Variants of a helical minibinder against a Pseudoalteromonas SMI1/KNR4 family protein

Target, the SMI1/KNR4 family protein: MKNVNELINYLIEKNSEEQTHFGEGFFLTPISLDEVKAFSAYFTKAFKFQPPSEFLDLLKISNGFSINGLNLYSAKEQNEPYYLAGIIEANQEFHVEESLRNFVAFCDESSSRVVYHLEVNQFQIVDSFTWEELESFPTLTLAISSLLKTANIFE

Starting binder, 63 residues: SAKDFLFFLQKQEEKIKGLIEQYIDSGADPSMIEYYQSNLARLQEYIEEYKPKVAAEEAAEAQ

Folding the sequences together gives this model.
């Protein structure tokens, strides 16, 4: 997927397939406009940069999701209808380790993570365990799209 | 600290073990289960390789 609209359309298609096959999709309630404003303020305070617009666009479709071992973090940690880590809480936990404070993670699966590297100003796929760079991207959409394909989340 | 990082690796190990159990119980595709099993093995090796770093950091802090 080249842009966030293509990624969104792809995810909508996959969510519809899940609904057809299993009677229930993986999308969560979209973030509201009031929630976006509050989230953006907390995110900027915590990490000293504004949340990427592509991430906000994804949250407006589904406030995070978990499917086939892939997690897109939500604006705020939740337990219903299933557990999903919030992006601020997850990264604050990672940042207890000083060497990880250069990263903000957006998405994970068992072998890799999609992160933003604050010093080099790039999105990256990193190893889930070592956080070593595997590939770099100019946009969140390109990183998530590559992860979805490489990890065979939907085949 | 290295100790904090080891703790996060060990929590990740438990998460992957739980996911493997869940996938086996739900009848997931064998190749998907093998993918997660290979990642668990790789993580366990990395945890063992990381433990000396924790020991070295604790020795330096005792100085």
């Amino acid at each position: 997927m080249k842009n966030v609209n293509e990624l969104i359309n792809y995810l909508i298609e996959k969510n519809s397939e899940e609904q057809t096959h299993f009677g229930e999709g993986f999308f969560l309630t979209p973030i509201s406009l009031d929630e976006v404003k509050a989230f953006s303020a907390y995110f900027t305070k915590a990490f000293k940069f504004q949340p990427p617009s592509e991430f906000l666009d994804l949250l407006k479709i589904s406030n995070g999701f978990s499917i086939n071992g892939l997690n897109l973090y939500s604006a705020k940690e939740q337990n219903e209808p299933y557990y999903l880590a919030g992006i601020i809480e997850a990264n604050q936990e990672f940042h207890v380790e000083e060497s990880l404070r250069n990263f903000v993670a957006f998405c994970d699966e068992s072998s890799s993570r999609v992160v933003y590297h604050l010093e080099v100003n790039q999105f990256q796929i990193v190893d889930s365990f070592t956080w070593e760079e595997l590939e770099s991207f100019p946009t969140l959409t390109l990183a998530i799209s590559s992860l979805l394909k490489t990890a065979n989340i939907f085949e | 600290s290295a100790k904090d990082f080891l703790f996060f690796l060990q929590k990740q190990e438990e998460k992957i073990k739980g996911l493997i159990e869940q996938y086996i119980d739900s009848g997931a595709d064998p190749s998907m289960i093998e993918y997660y099993q290979s990642n668990l093995a790789r993580l366990q090796e990395y945890i063992e390789e990381y433990k000396p770093k924790v020991a070295a950091e604790e020795a330096a802090e005792a100085q």

The site comprised a helical stretch of the target bearing E93, V96 and L100, the adjoining E97, and loops around N68, S110 and F129, with R113 and D127 on strands. Binder helix 1 ran from target E97 to target G69, and helix 2 lay along the loops. Both helices met target F129, through binder L9, Q12, I16, R42, L43 and Y46. All structures and outcomes here were computed, and none was tested experimentally.

Each variant was made from, and compared with, the best design up to that point, called the reference; initially this was the starting binder. Swaps always refer to binder residues.

1. Y36→L + N39→Q. In helix 2, Y36 had rested against target S110, while N39 had hydrogen-bonded to S110 and touched target S111. In this variant, predicted binding was far weaker than in the reference. The binder could not be placed reliably, so no new contacts could be assigned. Glutamine's extra methylene may have pushed the amide out of register with the serines, although the two swaps were not separated.

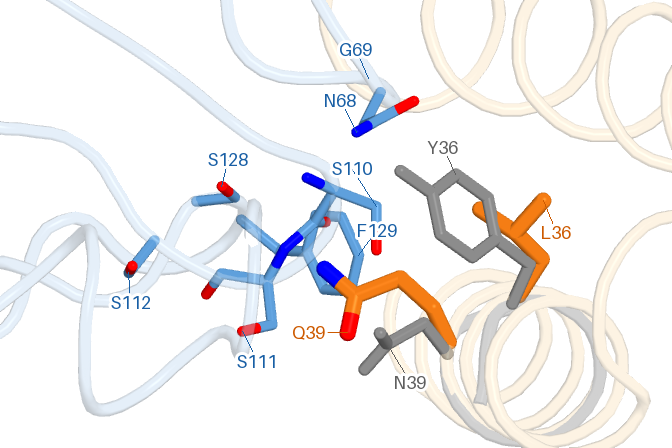
N39→Q + Y36→L overlaid on the reference pose, with old side chains in gray, new ones in orange and target residues, including N68, S110 and S111, in blue. Dashes in these pictures mark polar contacts in a single prediction; some don't hold up in repeat predictions, and the text doesn't count them.

2. F5→S + Q12→I. In helix 1, F5 had contacted target E97 and L100, and Q12 had hydrogen-bonded to target R113 while lying against target F129. Per the model, binding moved sharply downward, and the complex had no dependable geometry. Serine offers little of a ring's nonpolar surface, and an isoleucine side chain cannot accept a hydrogen bond from arginine, so either loss could have contributed.

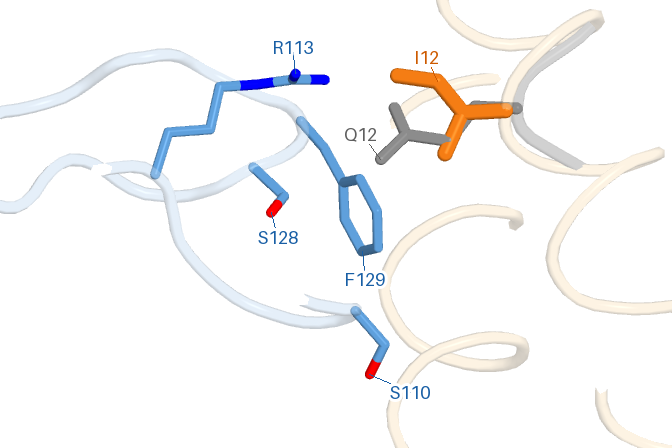
Q12→I superimposed on the reference pose beside target S110, R113 and F129.

3. R42→G + L43→P. Both helix 2 residues had leaned on target F129, and R42 had formed a salt bridge with target D127. The modelled interface was plausibly less stable, with the binder's position left uncertain. Besides deleting the charge pair, the swaps put two poor helix formers side by side, which probably disturbed the backbone facing F129.

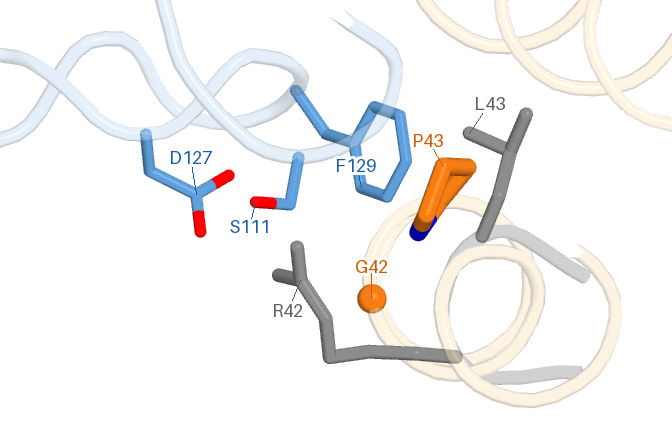
R42→G + L43→P laid onto the reference pose near target D127 and F129.

4. A2→K + D4→A. At the start of helix 1, A2 had grazed target E97 and D4 had sat against target V96. This variant was predicted to bind more weakly than the reference, and no trustworthy arrangement emerged. Lysine might have complemented the nearby glutamate, but any such benefit was outweighed, perhaps because alanine reached V96 less well.

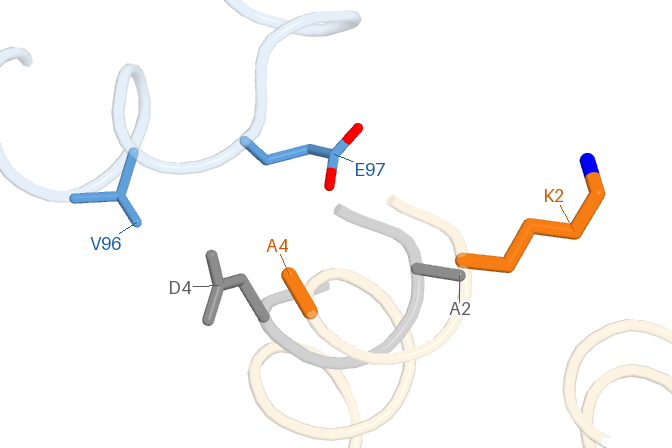
D4→A + A2→K with target V96 and E97.

5. F5→V + Y35→N. F5 had covered target E97 and L100, and Y35 in helix 2 had hydrogen-bonded to target E109 and S111. Computed binding fell steeply, and the docking was unresolved. Both swaps replaced an aromatic side chain with a much shorter one, which may have loosened the hold of both helices at once.

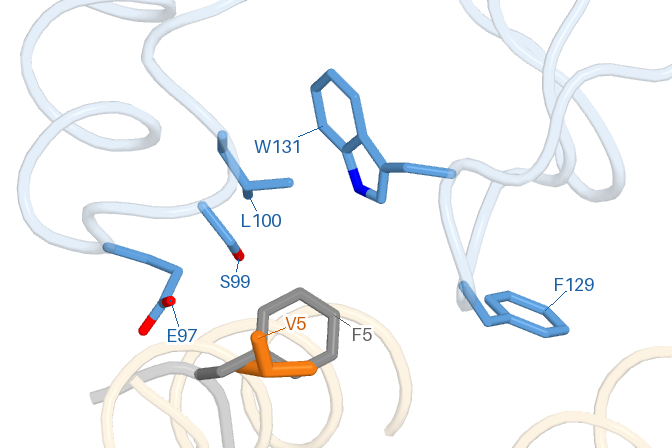
F5→V on the reference pose, facing target E97, L100 and W131.

6. K11→L + L43→E. K11 in helix 1 had formed a salt bridge with target E93, and L43 had adjoined target F129. The predicted interface was much less stable and too uncertain to inspect. Removing a positive charge and adding a negative one probably suited this acidic site poorly, particularly with the new carboxylate at a position facing a phenyl ring.

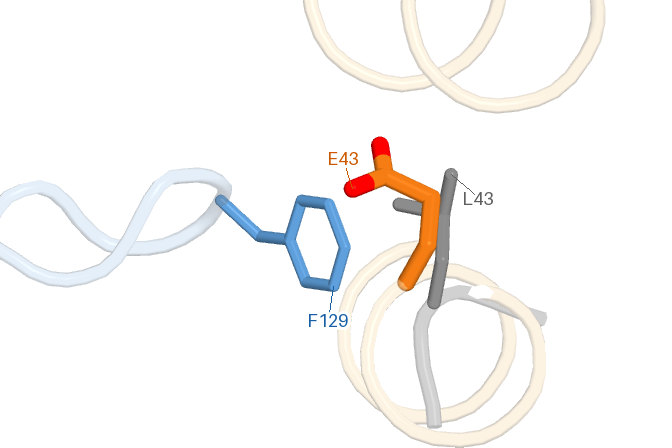
L43→E overlaid on the reference pose next to target F129.

7. F5→W + F8→L. F5 had lain against target E97 and L100, and F8, a helical turn away, against target E93. Predicted binding was far stronger than in the reference. W5 kept the old contacts, hydrogen-bonded to target E97 and reached target W131, while L8 touched target E93 and F94. Binder D4 also gained contact with E97, and binder Q12 a hydrogen bond to target S128. The indole likely helped by combining a broad surface with an NH donor, though leucine's fit may also have mattered. Both swaps were carried forward in the new reference.

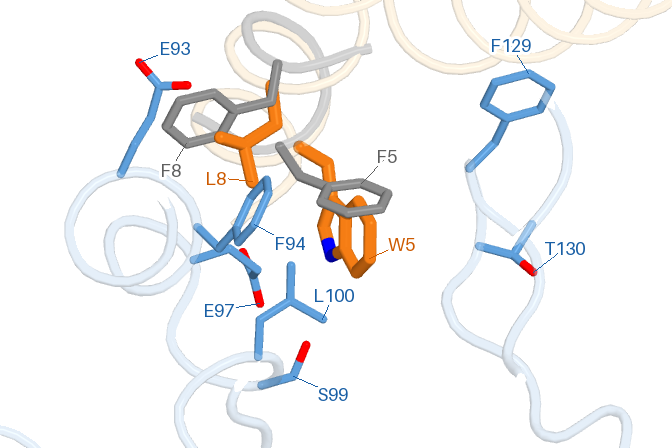
F5→W + F8→L among target E93, F94, E97 and L100.

8. Y36→L + L43→A. In the new reference, Y36 had touched target S110 and hydrogen-bonded to the backbone of target N68, and L43 had met target F129. Per the model, binding moved upward. L36 only brushed S110, and A43 still reached F129. Binder W5 gained contact with target T130, and binder F7 with target E93 and V96, while Q12 lost its bond to target S128. Smaller side chains on helix 2 may have let helix 1 settle more closely. The result also pointed to N39→Q as the likelier liability in variant 1, although the backgrounds differed. This design became the reference.

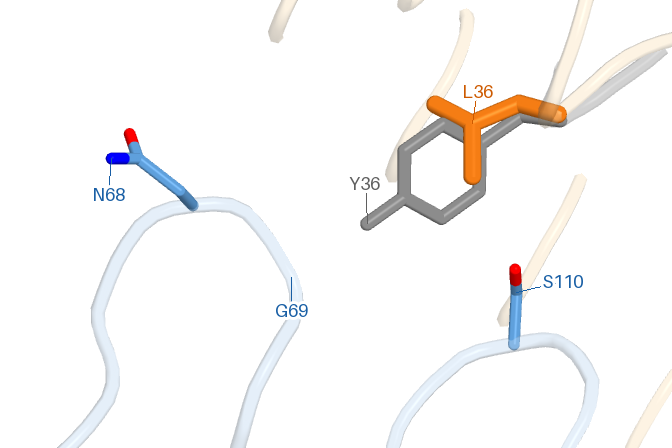
Y36→L beside target N68, G69 and S110.

9. D4→N + Y23→I. D4 had touched target V96 and E97, close to the latter's like charge. Y23, far along helix 1, had contacted target N68 and hydrogen-bonded to the backbone there and at G69. The modelled interface was plausibly as stable as before. N4 kept its neighbours and bonded to the V96 backbone, whereas I23 made no lasting contact. Relief of repulsion may have offset the lost tyrosine bonds, or neither mattered much. The reference was retained.

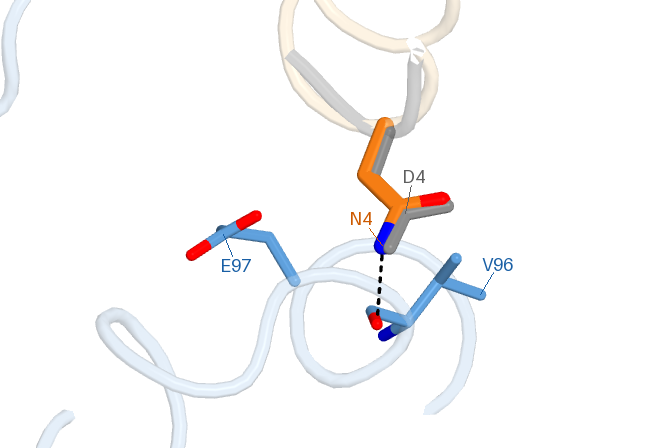
D4→N alongside target V96 and E97.

10. Y23→W + A43→K. Y23 had bonded to the backbone of target N68 and G69, and A43 had sat against target F129. This variant was expected to bind far more weakly than the reference and had no well-defined placement. Since variant 9 tolerated losing the tyrosine, the likelier causes were tryptophan's bulk at the loop or a long, charged side chain facing F129.

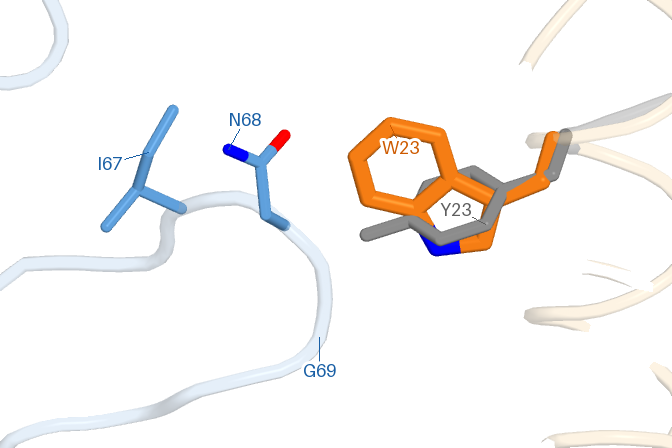
Y23→W superimposed on the reference pose at target I67, N68 and G69.

11. Q12→F + R42→I. Q12 had hydrogen-bonded to target R113 and the backbone of target S110, R42 had paired with target D127, and both had flanked target F129. Modelled binding dropped sharply, leaving no reliable view of the contacts. The charged residues bordering F129 probably needed polar partners, a role that neither hydrophobic replacement could fill.

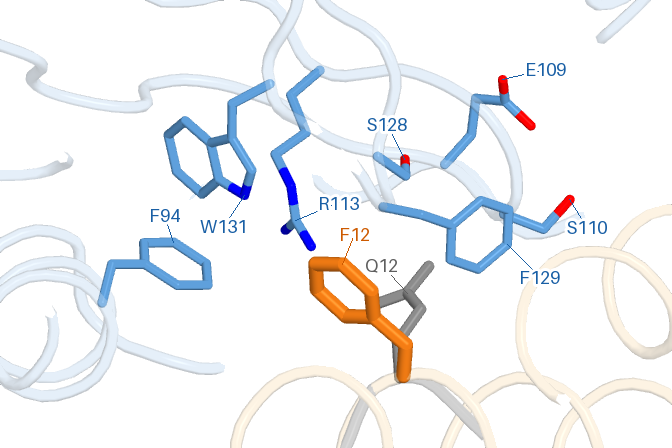
Q12→F laid onto the reference pose among target S110, R113, F129 and W131.

12. K11→G + Y35→L. K11 had rested on target E93, and Y35 had hydrogen-bonded to target E109 and S111. The computed interface was plausibly less stable. G11 had no persistent partner, and L35 only skimmed S111. Binder N39 gained a bond to S111, but W5 lost target T130, and Q12 and I16 lost their contacts with target S110. The missing hydroxyl and a flexible glycine within helix 1 could each have loosened the fit.

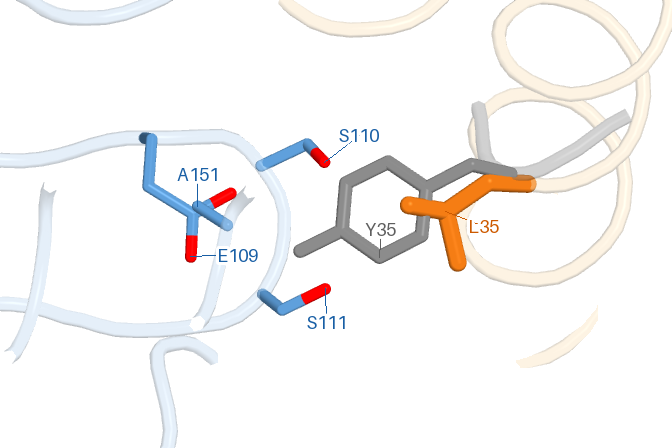
Y35→L near target E109, S110 and S111.

13. I16→L + Y46→F. I16 in helix 1 had contacted target S110 and F129, and Y46 in helix 2 had contacted target F129 and T130. Predicted binding was about as strong as in the reference, which was kept. Both new residues preserved those contacts, suggesting that these positions mainly supplied nonpolar surface and that the tyrosine hydroxyl added little.

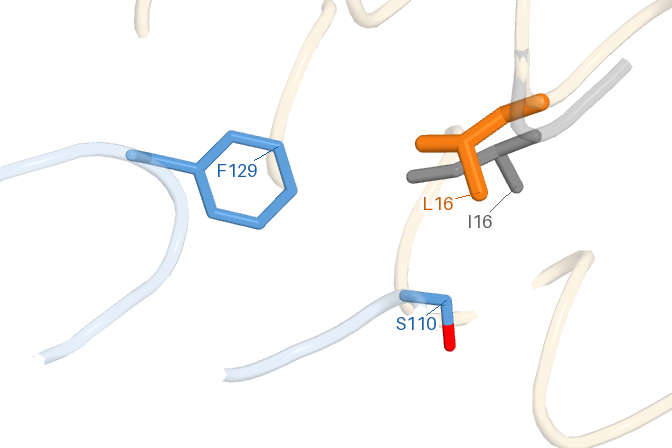
I16→L against target S110 and F129.

14. W5→Y + R42→M. W5 had bonded to target E97 and spanned target L100, T130 and W131; R42 had engaged target D127 and F129. Per the model, binding moved far downward. Y5 touched E97 and bonded to the T130 backbone but missed L100 and W131, and binder F7 lost target V96. M42 stayed against F129 without the salt bridge. Nonpolar contact alone may have been insufficient at position 42, although the smaller ring at position 5 could have shared the cost.

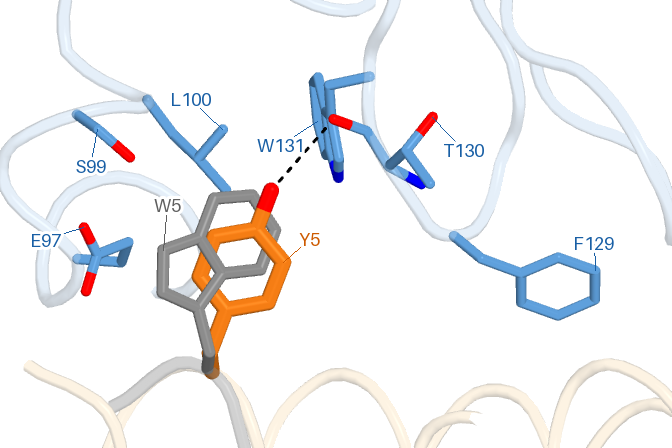
W5→Y with target E97, L100, T130 and W131.

15. D4→L + Q12→E. D4 had lain against target V96 and E97, and Q12 had bonded to target R113 and the S110 backbone beside F129. The predicted interface was about as stable as before, and neither swap was kept. L4 retained its neighbours, and E12 formed a salt bridge with R113 while still touching F129. The S110 bond disappeared, as did the contacts of W5 with target T130 and L8 with target E93. These losses may have balanced the better charge pairing.

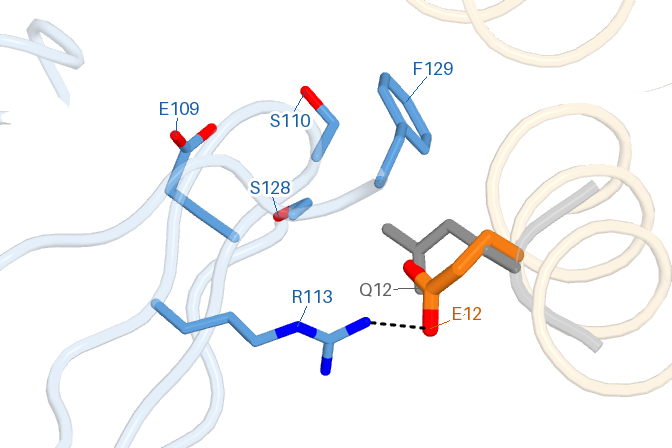
Q12→E beside target S110, R113 and F129.

16. Q12→D + K15→H. Q12 had engaged target S110, R113 and F129, and K15, a turn further along helix 1, had formed a salt bridge with target D108. Computed binding roughly matched that of the reference, which stayed in place. D12 paired with R113 and touched F129, H15 made only glancing contact with target N71, and binder K11 lost target E93. One salt bridge may simply have substituted for another.

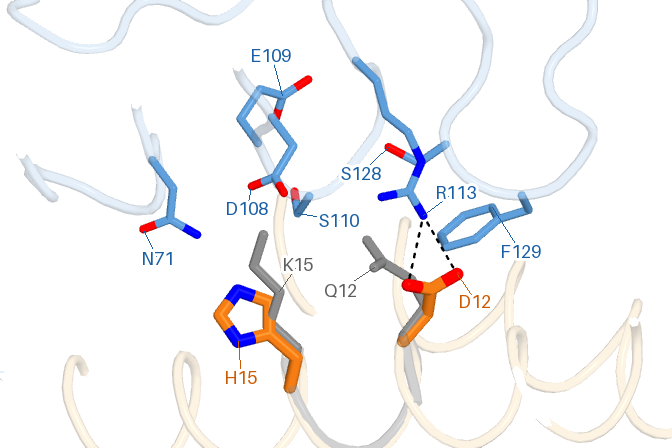
Q12→D + K15→H among target N71, D108, R113 and F129.

17. D4→G + L36→I. D4 had contacted target V96 and E97, while L36 had scarcely reached target S110. Modelled binding declined. G4 lost V96 and only grazed E97, and I36 remained as marginal as leucine. As in variant 4, a very small residue at position 4 may have given up useful contact. Glycine and β-branched isoleucine could also have weakened their helices.

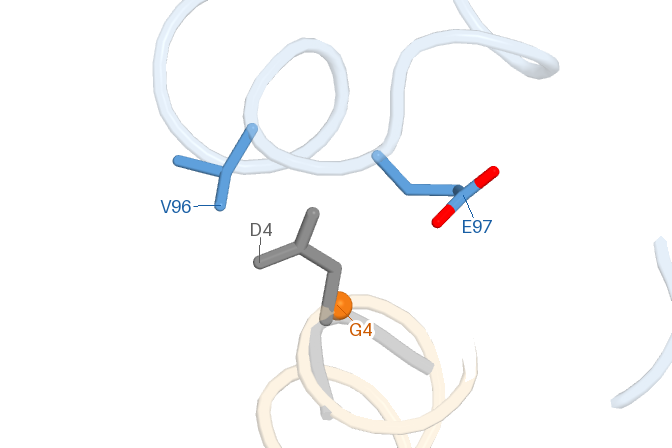
D4→G near target V96 and E97.

18. W5→Y + A43→L. W5 had contacted target E97, L100, T130 and W131, and A43 had met target F129. The modelled interface was plausibly as stable as before, so the reference stood. Y5 touched E97 and L100 and bonded to the backbone of F129 and T130, while L43 lay against F129. Binder M32 gained target N68, F7 lost target E93 and V96, and Q12 traded its bond to target S110 for one to S128. Tyrosine's backbone bonds may have compensated for the lost indole, which implicated R42→M in variant 14 without isolating it.

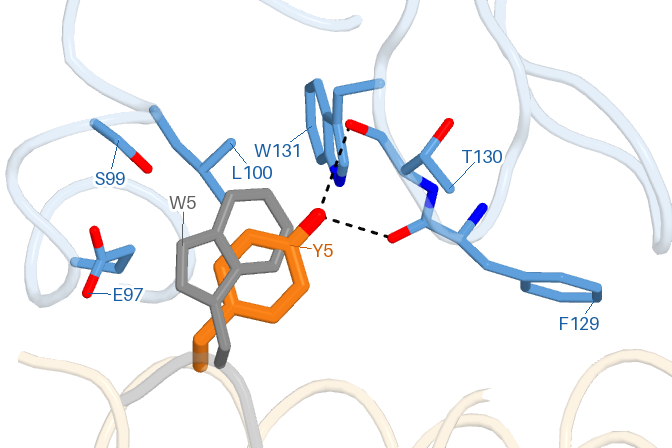
W5→Y facing target E97, L100, F129 and T130.

19. W5→Y + A43→I. Again, W5 had spanned target E97, L100, T130 and W131, and A43 had adjoined target F129. Predicted binding was weaker than in the reference. I43 touched F129, and the contacts resembled those of variant 18, except that Y5 missed L100 and M32 did not gain target N68. The two variants differed only at position 43, so isoleucine was less suitable than leucine in this background. Its β-branch may have fitted the helix less well and shifted the binder slightly.

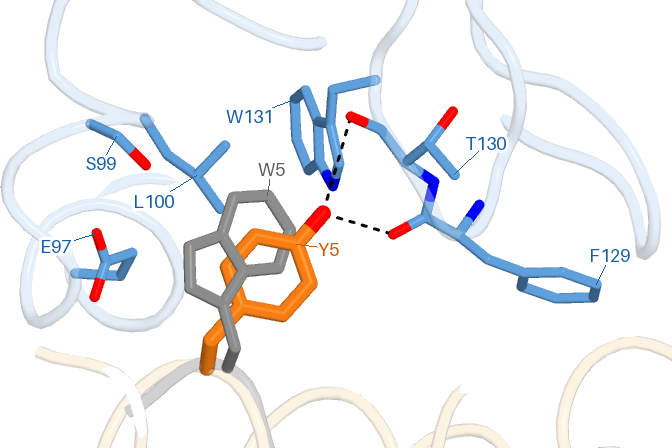
W5→Y amid target E97, L100, F129, T130 and W131.

The best design was variant 8, which carried F5→W + F8→L + Y36→L + L43→A. It had a confidently modelled interface and was predicted to bind far more strongly than the starting binder.

Final sequence: SAKDWLFLLQKQEEKIKGLIEQYIDSGADPSMIEYLQSNLARAQEYIEEYKPKVAAEEAAEAQ

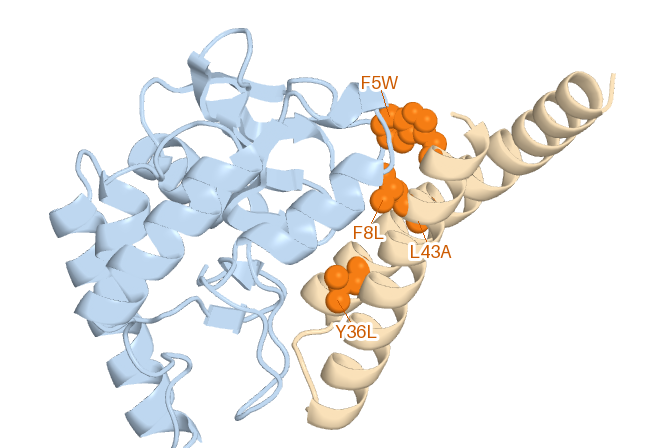
The final complex, with the target in pale blue, the binder in pale orange and side chains that differ from the start as orange spheres.

Overall, the predictions favored a binder that surrounded target F129 with nonpolar surface, from positions 9, 16, 43 and 46, while satisfying the charges beside it. That meant arginine at 42 for target D127 and a hydrogen-bond acceptor at 12 for target R113, with glutamine, glutamate and aspartate all accommodated. A second anchor was a large aromatic donor at 5, facing target E97 and L100: tryptophan, introduced with leucine at 8, or in one combination tyrosine. Y35 and N39 supplied hydrogen bonds to the target's E109 to S111 segment, and leucine at 36 was favored together with alanine at 43. Binder K15 and Y23 appeared more replaceable.

The predictions disfavored variants with hydrophobic residues at 12 or 42, small residues at 4 or 5, shorter side chains at 35, glutamine at 39, a charge or isoleucine at 43, or glycine or proline introduced into the helices. Because swaps were made in pairs, most of these single-position preferences remained inferences.